Substitutions in a minibinder against a Planctomycetota ferredoxin-type protein

An arginine stood out in the target site, a long, positively charged side chain on a helix rich in aromatic residues and valines. The target was a 4Fe-4S ferredoxin-type domain-containing protein from Planctomycetota, and the binder was a helical minibinder of 68 residues. Every structure and binding outcome here was predicted by computation, and none was measured in an assay.

Target sequence: MTEFINKLEIKKISRVVQKVQQIASRIDIFCSALLFQVWRRFYYVFNKREIYHSLEKRKGNCLRCGRCCHASFKCQYLEYDENGLSLCKVYDRKPHMCSLYPYNSEDYFDHIKSTCGYKYDE

Starting binder sequence: NIIQIIKLLKLFLALTLVFDTIEELRIEIYISKRNKKRSKKLKKIIKILKKIEKEIIKEIKEIIKEIQ

Backbone model:
Amino acid sequence: MTEFINKLEIKKISRVVQKVQQIASRIDIFCSALLFQVWRRFYYVFNKREIYHSLEKRKGNCLRCGRCCHASFKCQYLEYDENGLSLCKVYDRKPHMCSLYPYNSEDYFDHIKSTCGYKYDE
Amino acid sequence: NIIQIIKLLKLFLALTLVFDTIEELRIEIYISKRNKKRSKKLKKIIKILKKIEKEIIKEIKEIIKEIQ
């Protein structure tokens, strides 16, 4: 009886710890993405020439996955077409931080880096 | 110096806000391009914001110089 009750309490504690760890991990990813959003703007403003130079070396194509459009907060202009590919409501006037992404080999959000169709040589 | 680092962080946040506001206004101009009166008003606001942006950049450069 007592050993069974203790086993159930240990399972409950383990589940709570796992949920707390999952929440903490999601908060860490979101905060890192917000800080990276601030950094991207600072770097762009002070290094425009290097960024446009780096874009000439960018290879690959956009897969229209939409993940960079909600790497932190979801973009209000993000939509998806019938095939599930991302659409931008203001495609002809994309903000610079969206249209230039990723502007160099270090301009990737860590949690979505592996899924991006654009690449830079190592 | 802690005081200068705090000033720099405040300026980074201010730069981000001004930069993003300019981008949102450019989108608003695009959306409302048939309303020429509104587009002219928004373009004037963008000019003011760009002047503020340049002042923020200047202050950031001055603080970075002082740290070196």

On the binder's first helix, Thr16, Phe19 and Asp20 surrounded that arginine, target Arg41, with Asp20 forming a salt bridge. Binder Phe12 lay against target Phe42, while binder Glu23, Glu24, Ile27 and Tyr30 reached target His96 and the nearby loops. From the second helix, Ile57, Ile60 and Lys61 met target Phe46. Each variant was made from the best design so far, called the reference, and compared with it.

The first variant combined Glu23→Lys with Ile27→Ala, and predicted affinity fell sharply. Glu23 had hydrogen-bonded to target His96, including its backbone, and Ile27 had rested against target Tyr77, Val90 and Pro95. The variant could not be placed reliably. Charge reversal and lost hydrophobic bulk were both plausible causes.

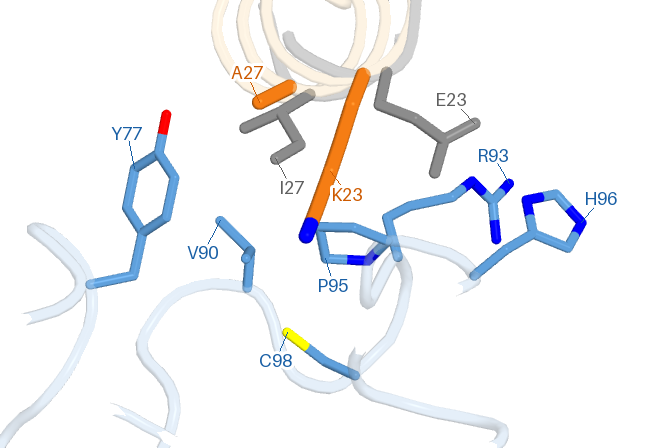
Glu23→Lys and Ile27→Ala overlaid on the earlier pose near target Tyr77, Val90, Pro95 and His96, with old side chains gray, new ones orange and target residues blue. The close-ups each come from a single predicted structure, whose polar contacts are dashed; only those that persist from model to model count as bonds in the text.

With Phe19→Leu and Glu24→Ile, the modelled interaction stayed about as strong, and the reference was retained. Phe19 had reached target Arg41, Tyr44, Val45 and Met97, of which leucine kept only Arg41. Isoleucine gave up the hydrogen bonds to target Gln76 and Tyr77, and those to the target's His96 backbone and Asp92 also disappeared. The contacts did not explain why these losses cost so little.

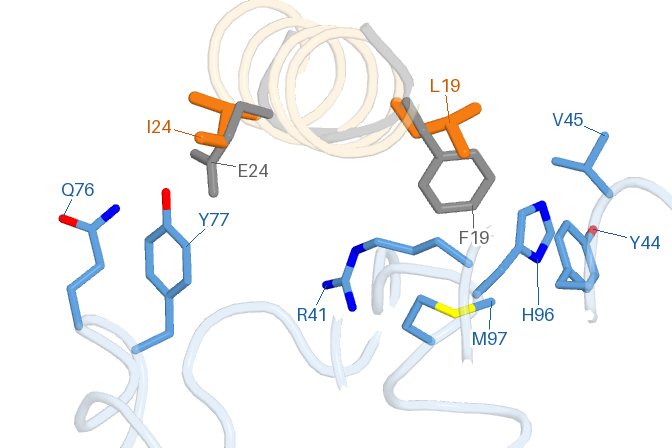
Phe19→Leu and Glu24→Ile with target Arg41, Tyr44, Val45, Gln76, Tyr77 and Met97.

Thr16→Asp made the modelled interaction much weaker. Threonine had lain against target Arg41, and no dependable pose emerged with aspartate. An acid beside an arginine can look attractive, but binder Asp20 already supplied one, and another negative charge a helical turn away may have repelled it.

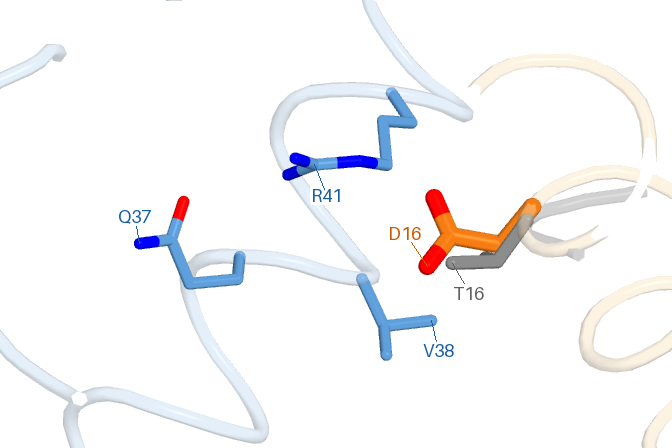
Thr16→Asp overlaid on the earlier pose beside target Gln37, Val38 and Arg41.

Ile57→Val left predicted affinity essentially unchanged and was not adopted. Valine, shorter by one carbon, held on to target Phe46 but lost target Val45, suggesting that the latter contact contributed little from this position.

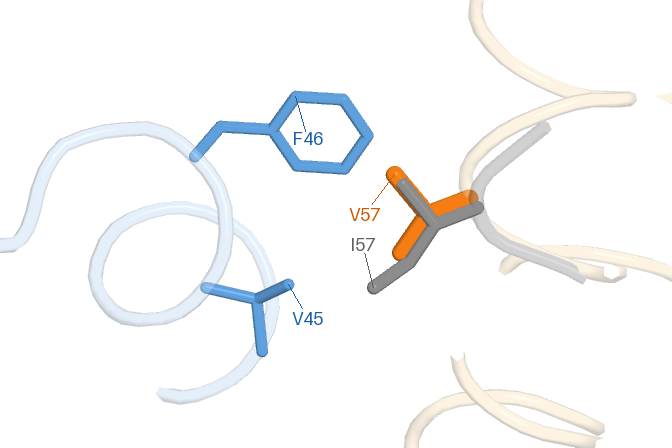
Ile57→Val next to target Val45 and Phe46.

When Phe12→Trp was paired with Tyr30→Arg, predicted affinity dropped steeply. Phe12 had leaned on target Phe42, and Tyr30 had contacted target Asp92 and Arg93, hydrogen-bonding to the aspartate. The new pose was uncertain. Tryptophan may have been too bulky, or the new arginine may have been repelled by target Arg93.

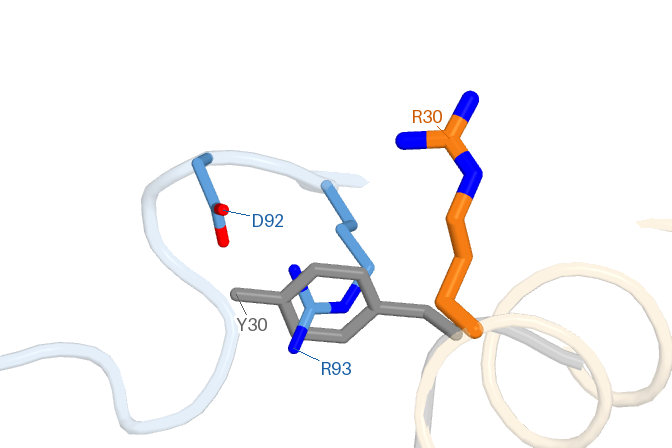
Tyr30→Arg beside target Asp92 and Arg93.

Phe12→Tyr, on its own, weakened the modelled interaction. The ring that had met target Phe42 gained only a hydroxyl, yet the binder no longer had a convincing placement. A polar group may have been costly to bury on this hydrophobic part of the target helix.

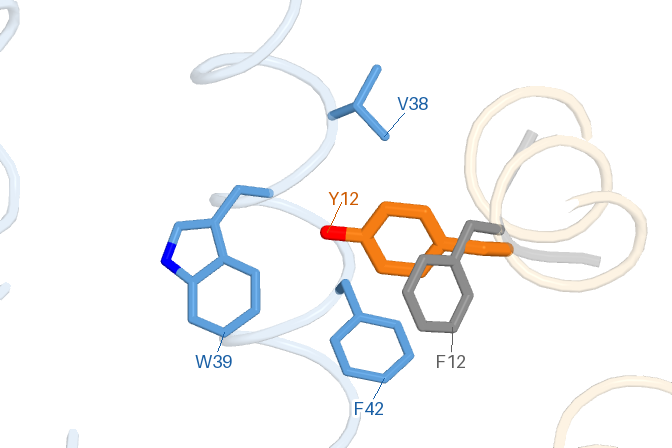
Phe12→Tyr near target Val38, Trp39 and Phe42.

Glu24→Tyr raised predicted affinity, and this variant became the reference. Glutamate's hydrogen bonds to target Gln76 and Tyr77 gave way to a ring resting against Tyr77. Elsewhere, binder Thr16 gained contact with target Val38, and binder Tyr30 lost its hydrogen bond to target Asp92. Aromatic packing may have been worth more at this loop than polar bonds that compete with water.

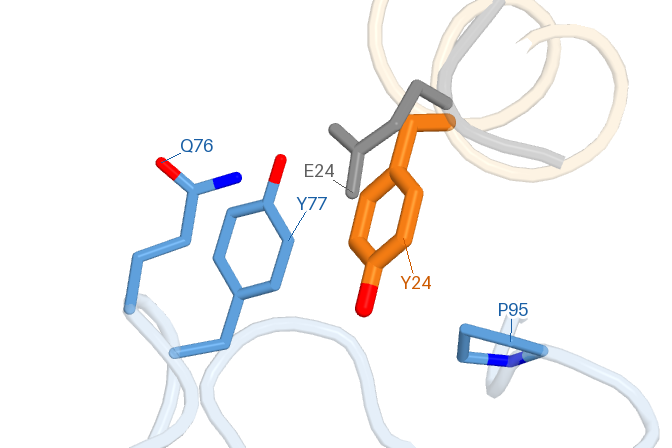
Glu24→Tyr with target Gln76, Tyr77 and Pro95.

Leu13→Met together with Glu23→Leu gave a far weaker modelled interaction. Leu13 had only grazed target Val38, whereas Glu23 had made hydrogen bonds to target His96 that a leucine side chain cannot form. That made position 23 the likelier cause, though there was no reliable pose to inspect.

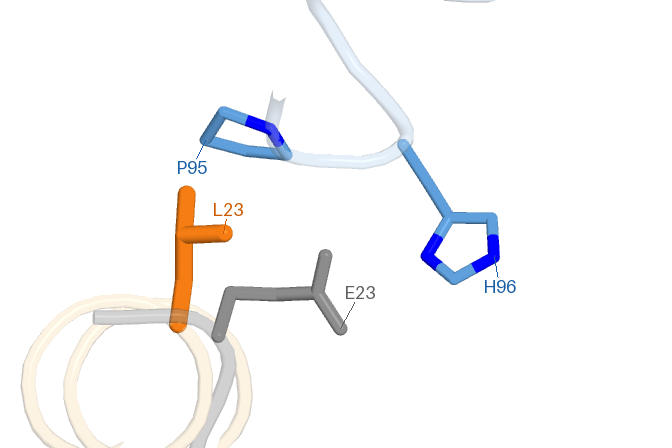
Glu23→Leu overlaid on the earlier pose beside target Pro95 and His96.

With Leu13→Ile and Glu53→His, the modelled interaction grew stronger, and both were carried forward. Position 13 lost its faint contact with target Val38, while His53 on the second helix brushed target Val45, where glutamate had made no lasting contact. Binder Leu15 also settled against target Phe42. A small shift in packing may have helped, but neither substitution could be credited alone.

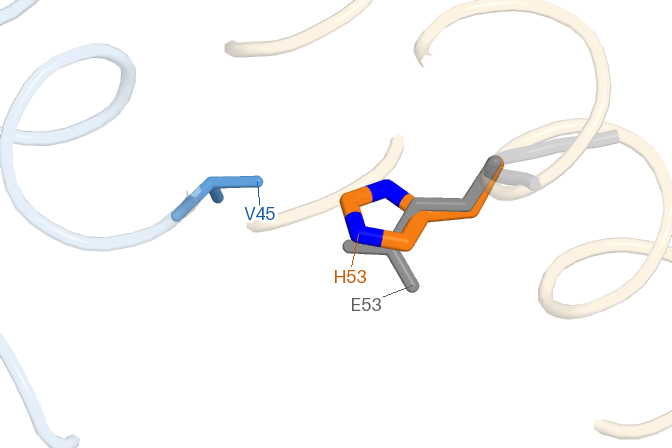
Glu53→His next to target Val45.

The next variant carried Ile3→Lys and Leu15→Asn, and predicted affinity rose, making it the reference. Position 3 had no persistent target contact before or after. Position 15 exchanged packing against target Phe42 for glancing contacts with target Arg41, Phe42 and Val45. These changes offered no clear explanation for the gain.

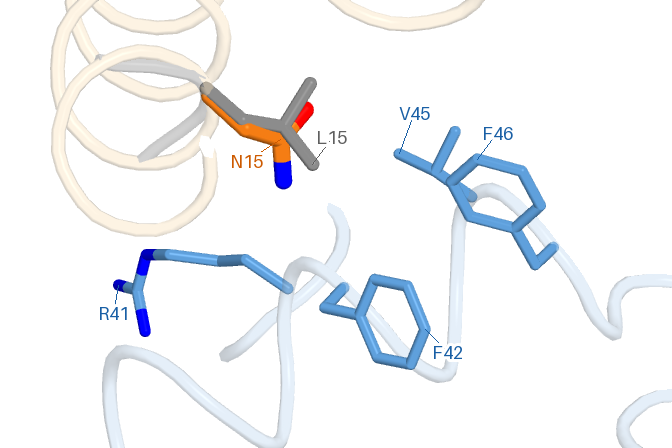
Leu15→Asn among target Arg41, Phe42, Val45 and Phe46.

Ile57→Val, repeated on this reference, made no appreciable difference to predicted affinity. As before, valine touched target Phe46 without reaching target Val45, and isoleucine stayed in the design.

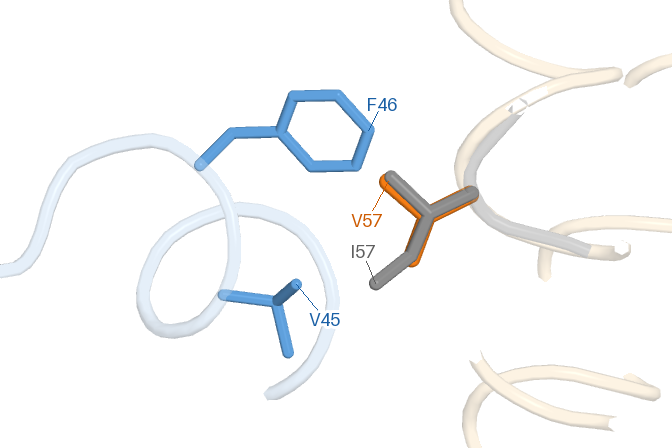
Ile57→Val facing target Val45 and Phe46.

After Tyr24→Met, the modelled interaction was about level, so tyrosine was kept. Methionine lost the packing against target Tyr77 and only skimmed target Gln76. This tempered the aromatic explanation for the earlier gain at position 24, where removing glutamate may have mattered as much as adding a ring.

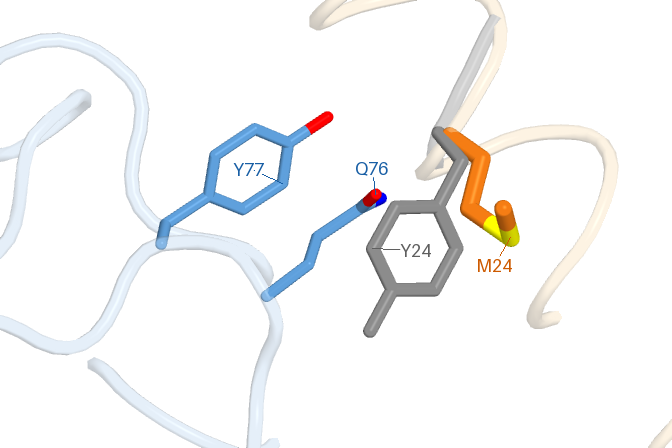
Tyr24→Met beside target Gln76 and Tyr77.

Asn15→Trp with His53→Gln lowered predicted affinity greatly. Tryptophan pressed against target Arg41, Phe42 and Val45, which asparagine had only brushed, and glutamine lost histidine's light touch on Val45. Meanwhile binder Ile57 came away from target Val45 and Phe46, and binder Glu23 from target Pro95. The large ring may have made its own contacts by wedging other parts of the interface apart.

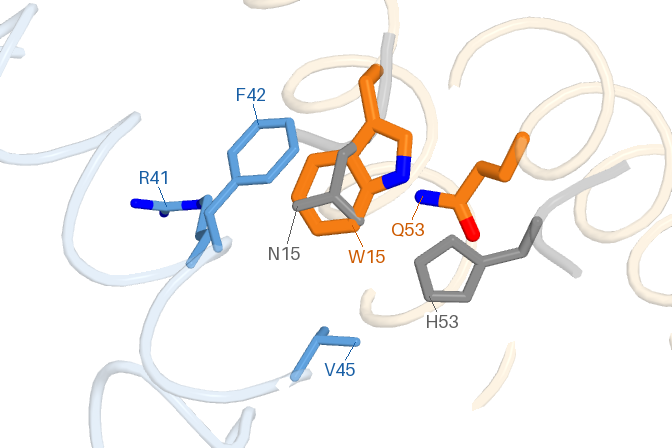
Asn15→Trp and His53→Gln with target Arg41, Phe42 and Val45.

Phe12→Glu and Phe19→Ala left the modelled interaction much weaker. Between them, the two rings had covered target Arg41, Phe42, Tyr44, Val45 and Met97, and no trustworthy pose was found without them. Removing so much hydrophobic surface while adding a charge probably suited this patch poorly.

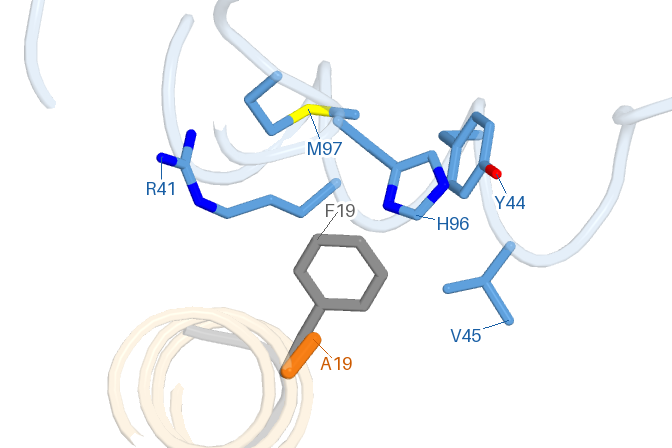
Phe19→Ala overlaid on the earlier pose near target Arg41, Tyr44, Val45 and Met97.

For Phe12→Thr with Glu23→Gln, predicted affinity fell a long way. Threonine still met target Phe42, and binder Ile60 gained contact with it too. Glutamine, however, sat only loosely by target Pro95 and His96, without glutamate's hydrogen bonds. Since the two are similar in size, this pointed to a need for the carboxylate, although the smaller residue at position 12 could have contributed.

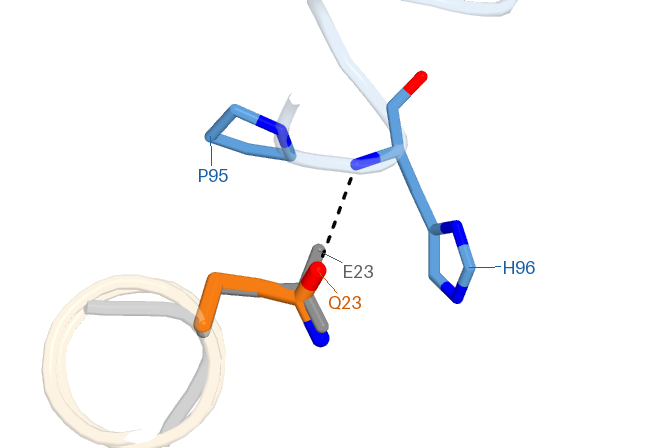
Glu23→Gln beside target Pro95 and His96.

Phe12→Met and Ile31→Leu strengthened the modelled interaction, and both entered the reference. Methionine kept target Phe42 and added target Val38, while leucine turned a marginal contact with target Val90 into proper packing. Binder Ile60 also reached target Phe42. Reshaped nonpolar side chains seemed to fit better at both ends of the interface, though their shares could not be separated.

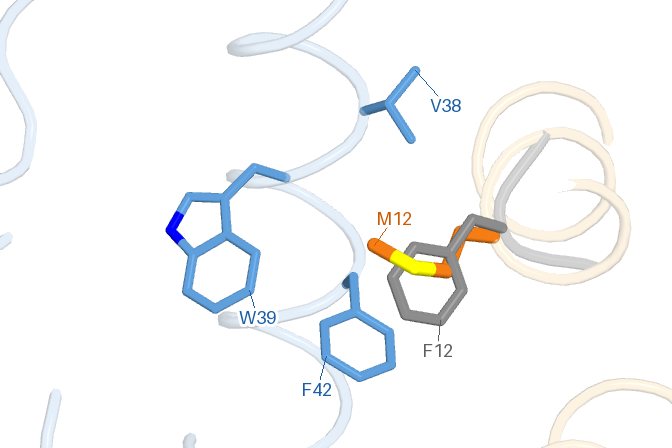
Phe12→Met near target Val38, Trp39 and Phe42.

Ile60→Tyr brought predicted affinity down. Both residues lay against target Phe42 and Phe46, so the contacts alone did not account for the fall. A rigid ring with a polar tip may have fitted less comfortably there.

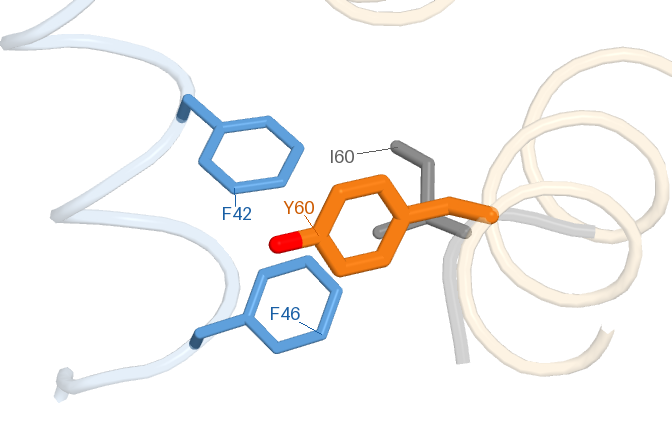
Ile60→Tyr with target Phe42 and Phe46.

With Ile60→Met, predicted affinity held roughly steady, and the reference stood. Methionine preserved the contacts with target Phe42 and Phe46, and binder Ile64 now reached both as well. The position appeared to tolerate a flexible nonpolar chain, but the extra contacts brought no evident benefit.

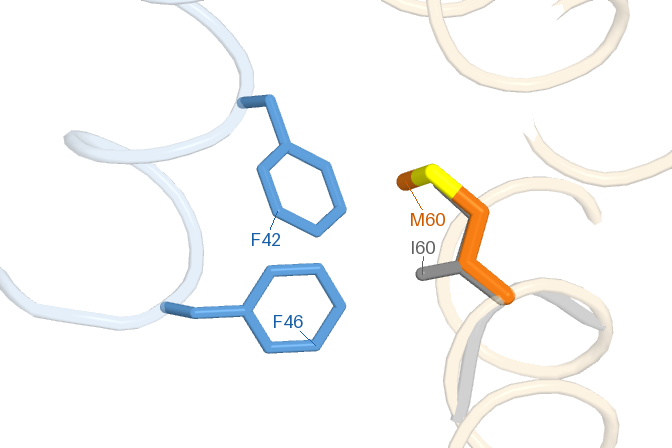
Ile60→Met beside target Phe42 and Phe46, with the old binder overlaid on the new pose.

Glu23→Thr combined with Glu28→Phe weakened the modelled interaction severely. Glu28 had made no stable target contact, while threonine was probably too short to reproduce the bonds from Glu23 to target His96. With the pose unresolved, an effect of the new phenylalanine could not be excluded.

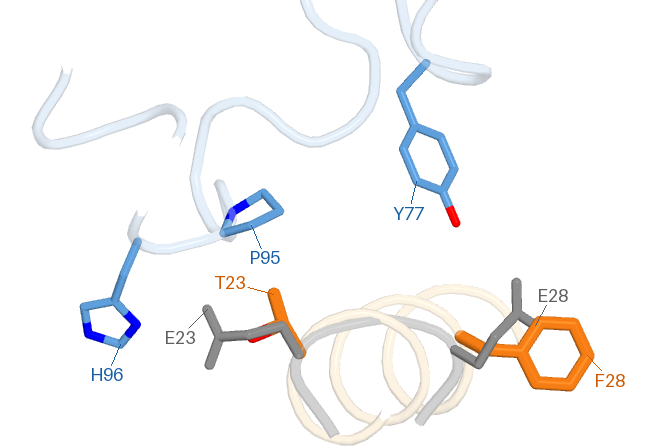
Glu23→Thr and Glu28→Phe overlaid on the earlier pose near target Tyr77, Pro95 and His96.

The best design overall carried Ile3→Lys, Phe12→Met, Leu13→Ile, Leu15→Asn, Glu24→Tyr, Ile31→Leu and Glu53→His. Its predicted affinity was far above that of the starting binder, and its interface was modelled with confidence.

Final binder sequence: NIKQIIKLLKLMIANTLVFDTIEYLRIEIYLSKRNKKRSKKLKKIIKILKKIHKEIIKEIKEIIKEIQ

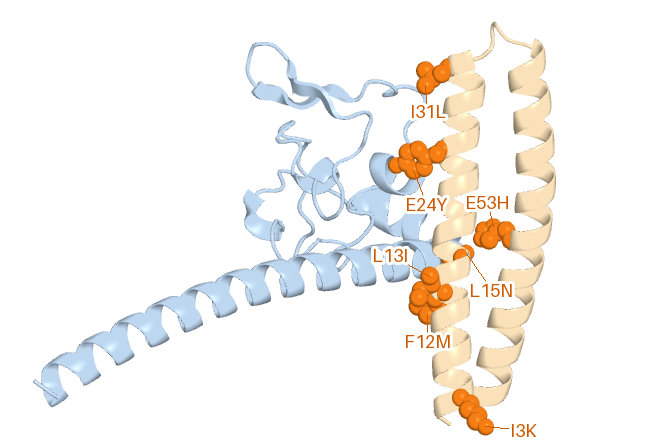
The whole final complex, with the target pale blue, the binder pale orange and side chains that differ from the start as orange spheres.

The predictions favored a mostly hydrophobic binder face with well-placed acids. Binder Glu23 hydrogen-bonded to target His96, and every variant that replaced it fared far worse, although each also carried a second substitution. Around target Arg41, the favored arrangement was a neutral Thr16, a sizeable hydrophobic residue at position 19 and the salt bridge from Asp20, which was never varied.

Against target Val38, Phe42, Val45 and Phe46, the models favored nonpolar binder side chains: methionine at 12, isoleucine or valine at 57, and isoleucine or methionine at 60. At the target loops bearing Tyr77, Val90 and Pro95, they favored tyrosine or methionine at binder position 24, accompanied in the best design by Ile27 and Leu31. They argued against replacing Glu23, adding aspartate at 16 or putting tyrosine at 12 or 60. Less directly, the paired substitutions also argued against tryptophan at 12 or 15 and against stripping the hydrophobic bulk from 12 and 19 together.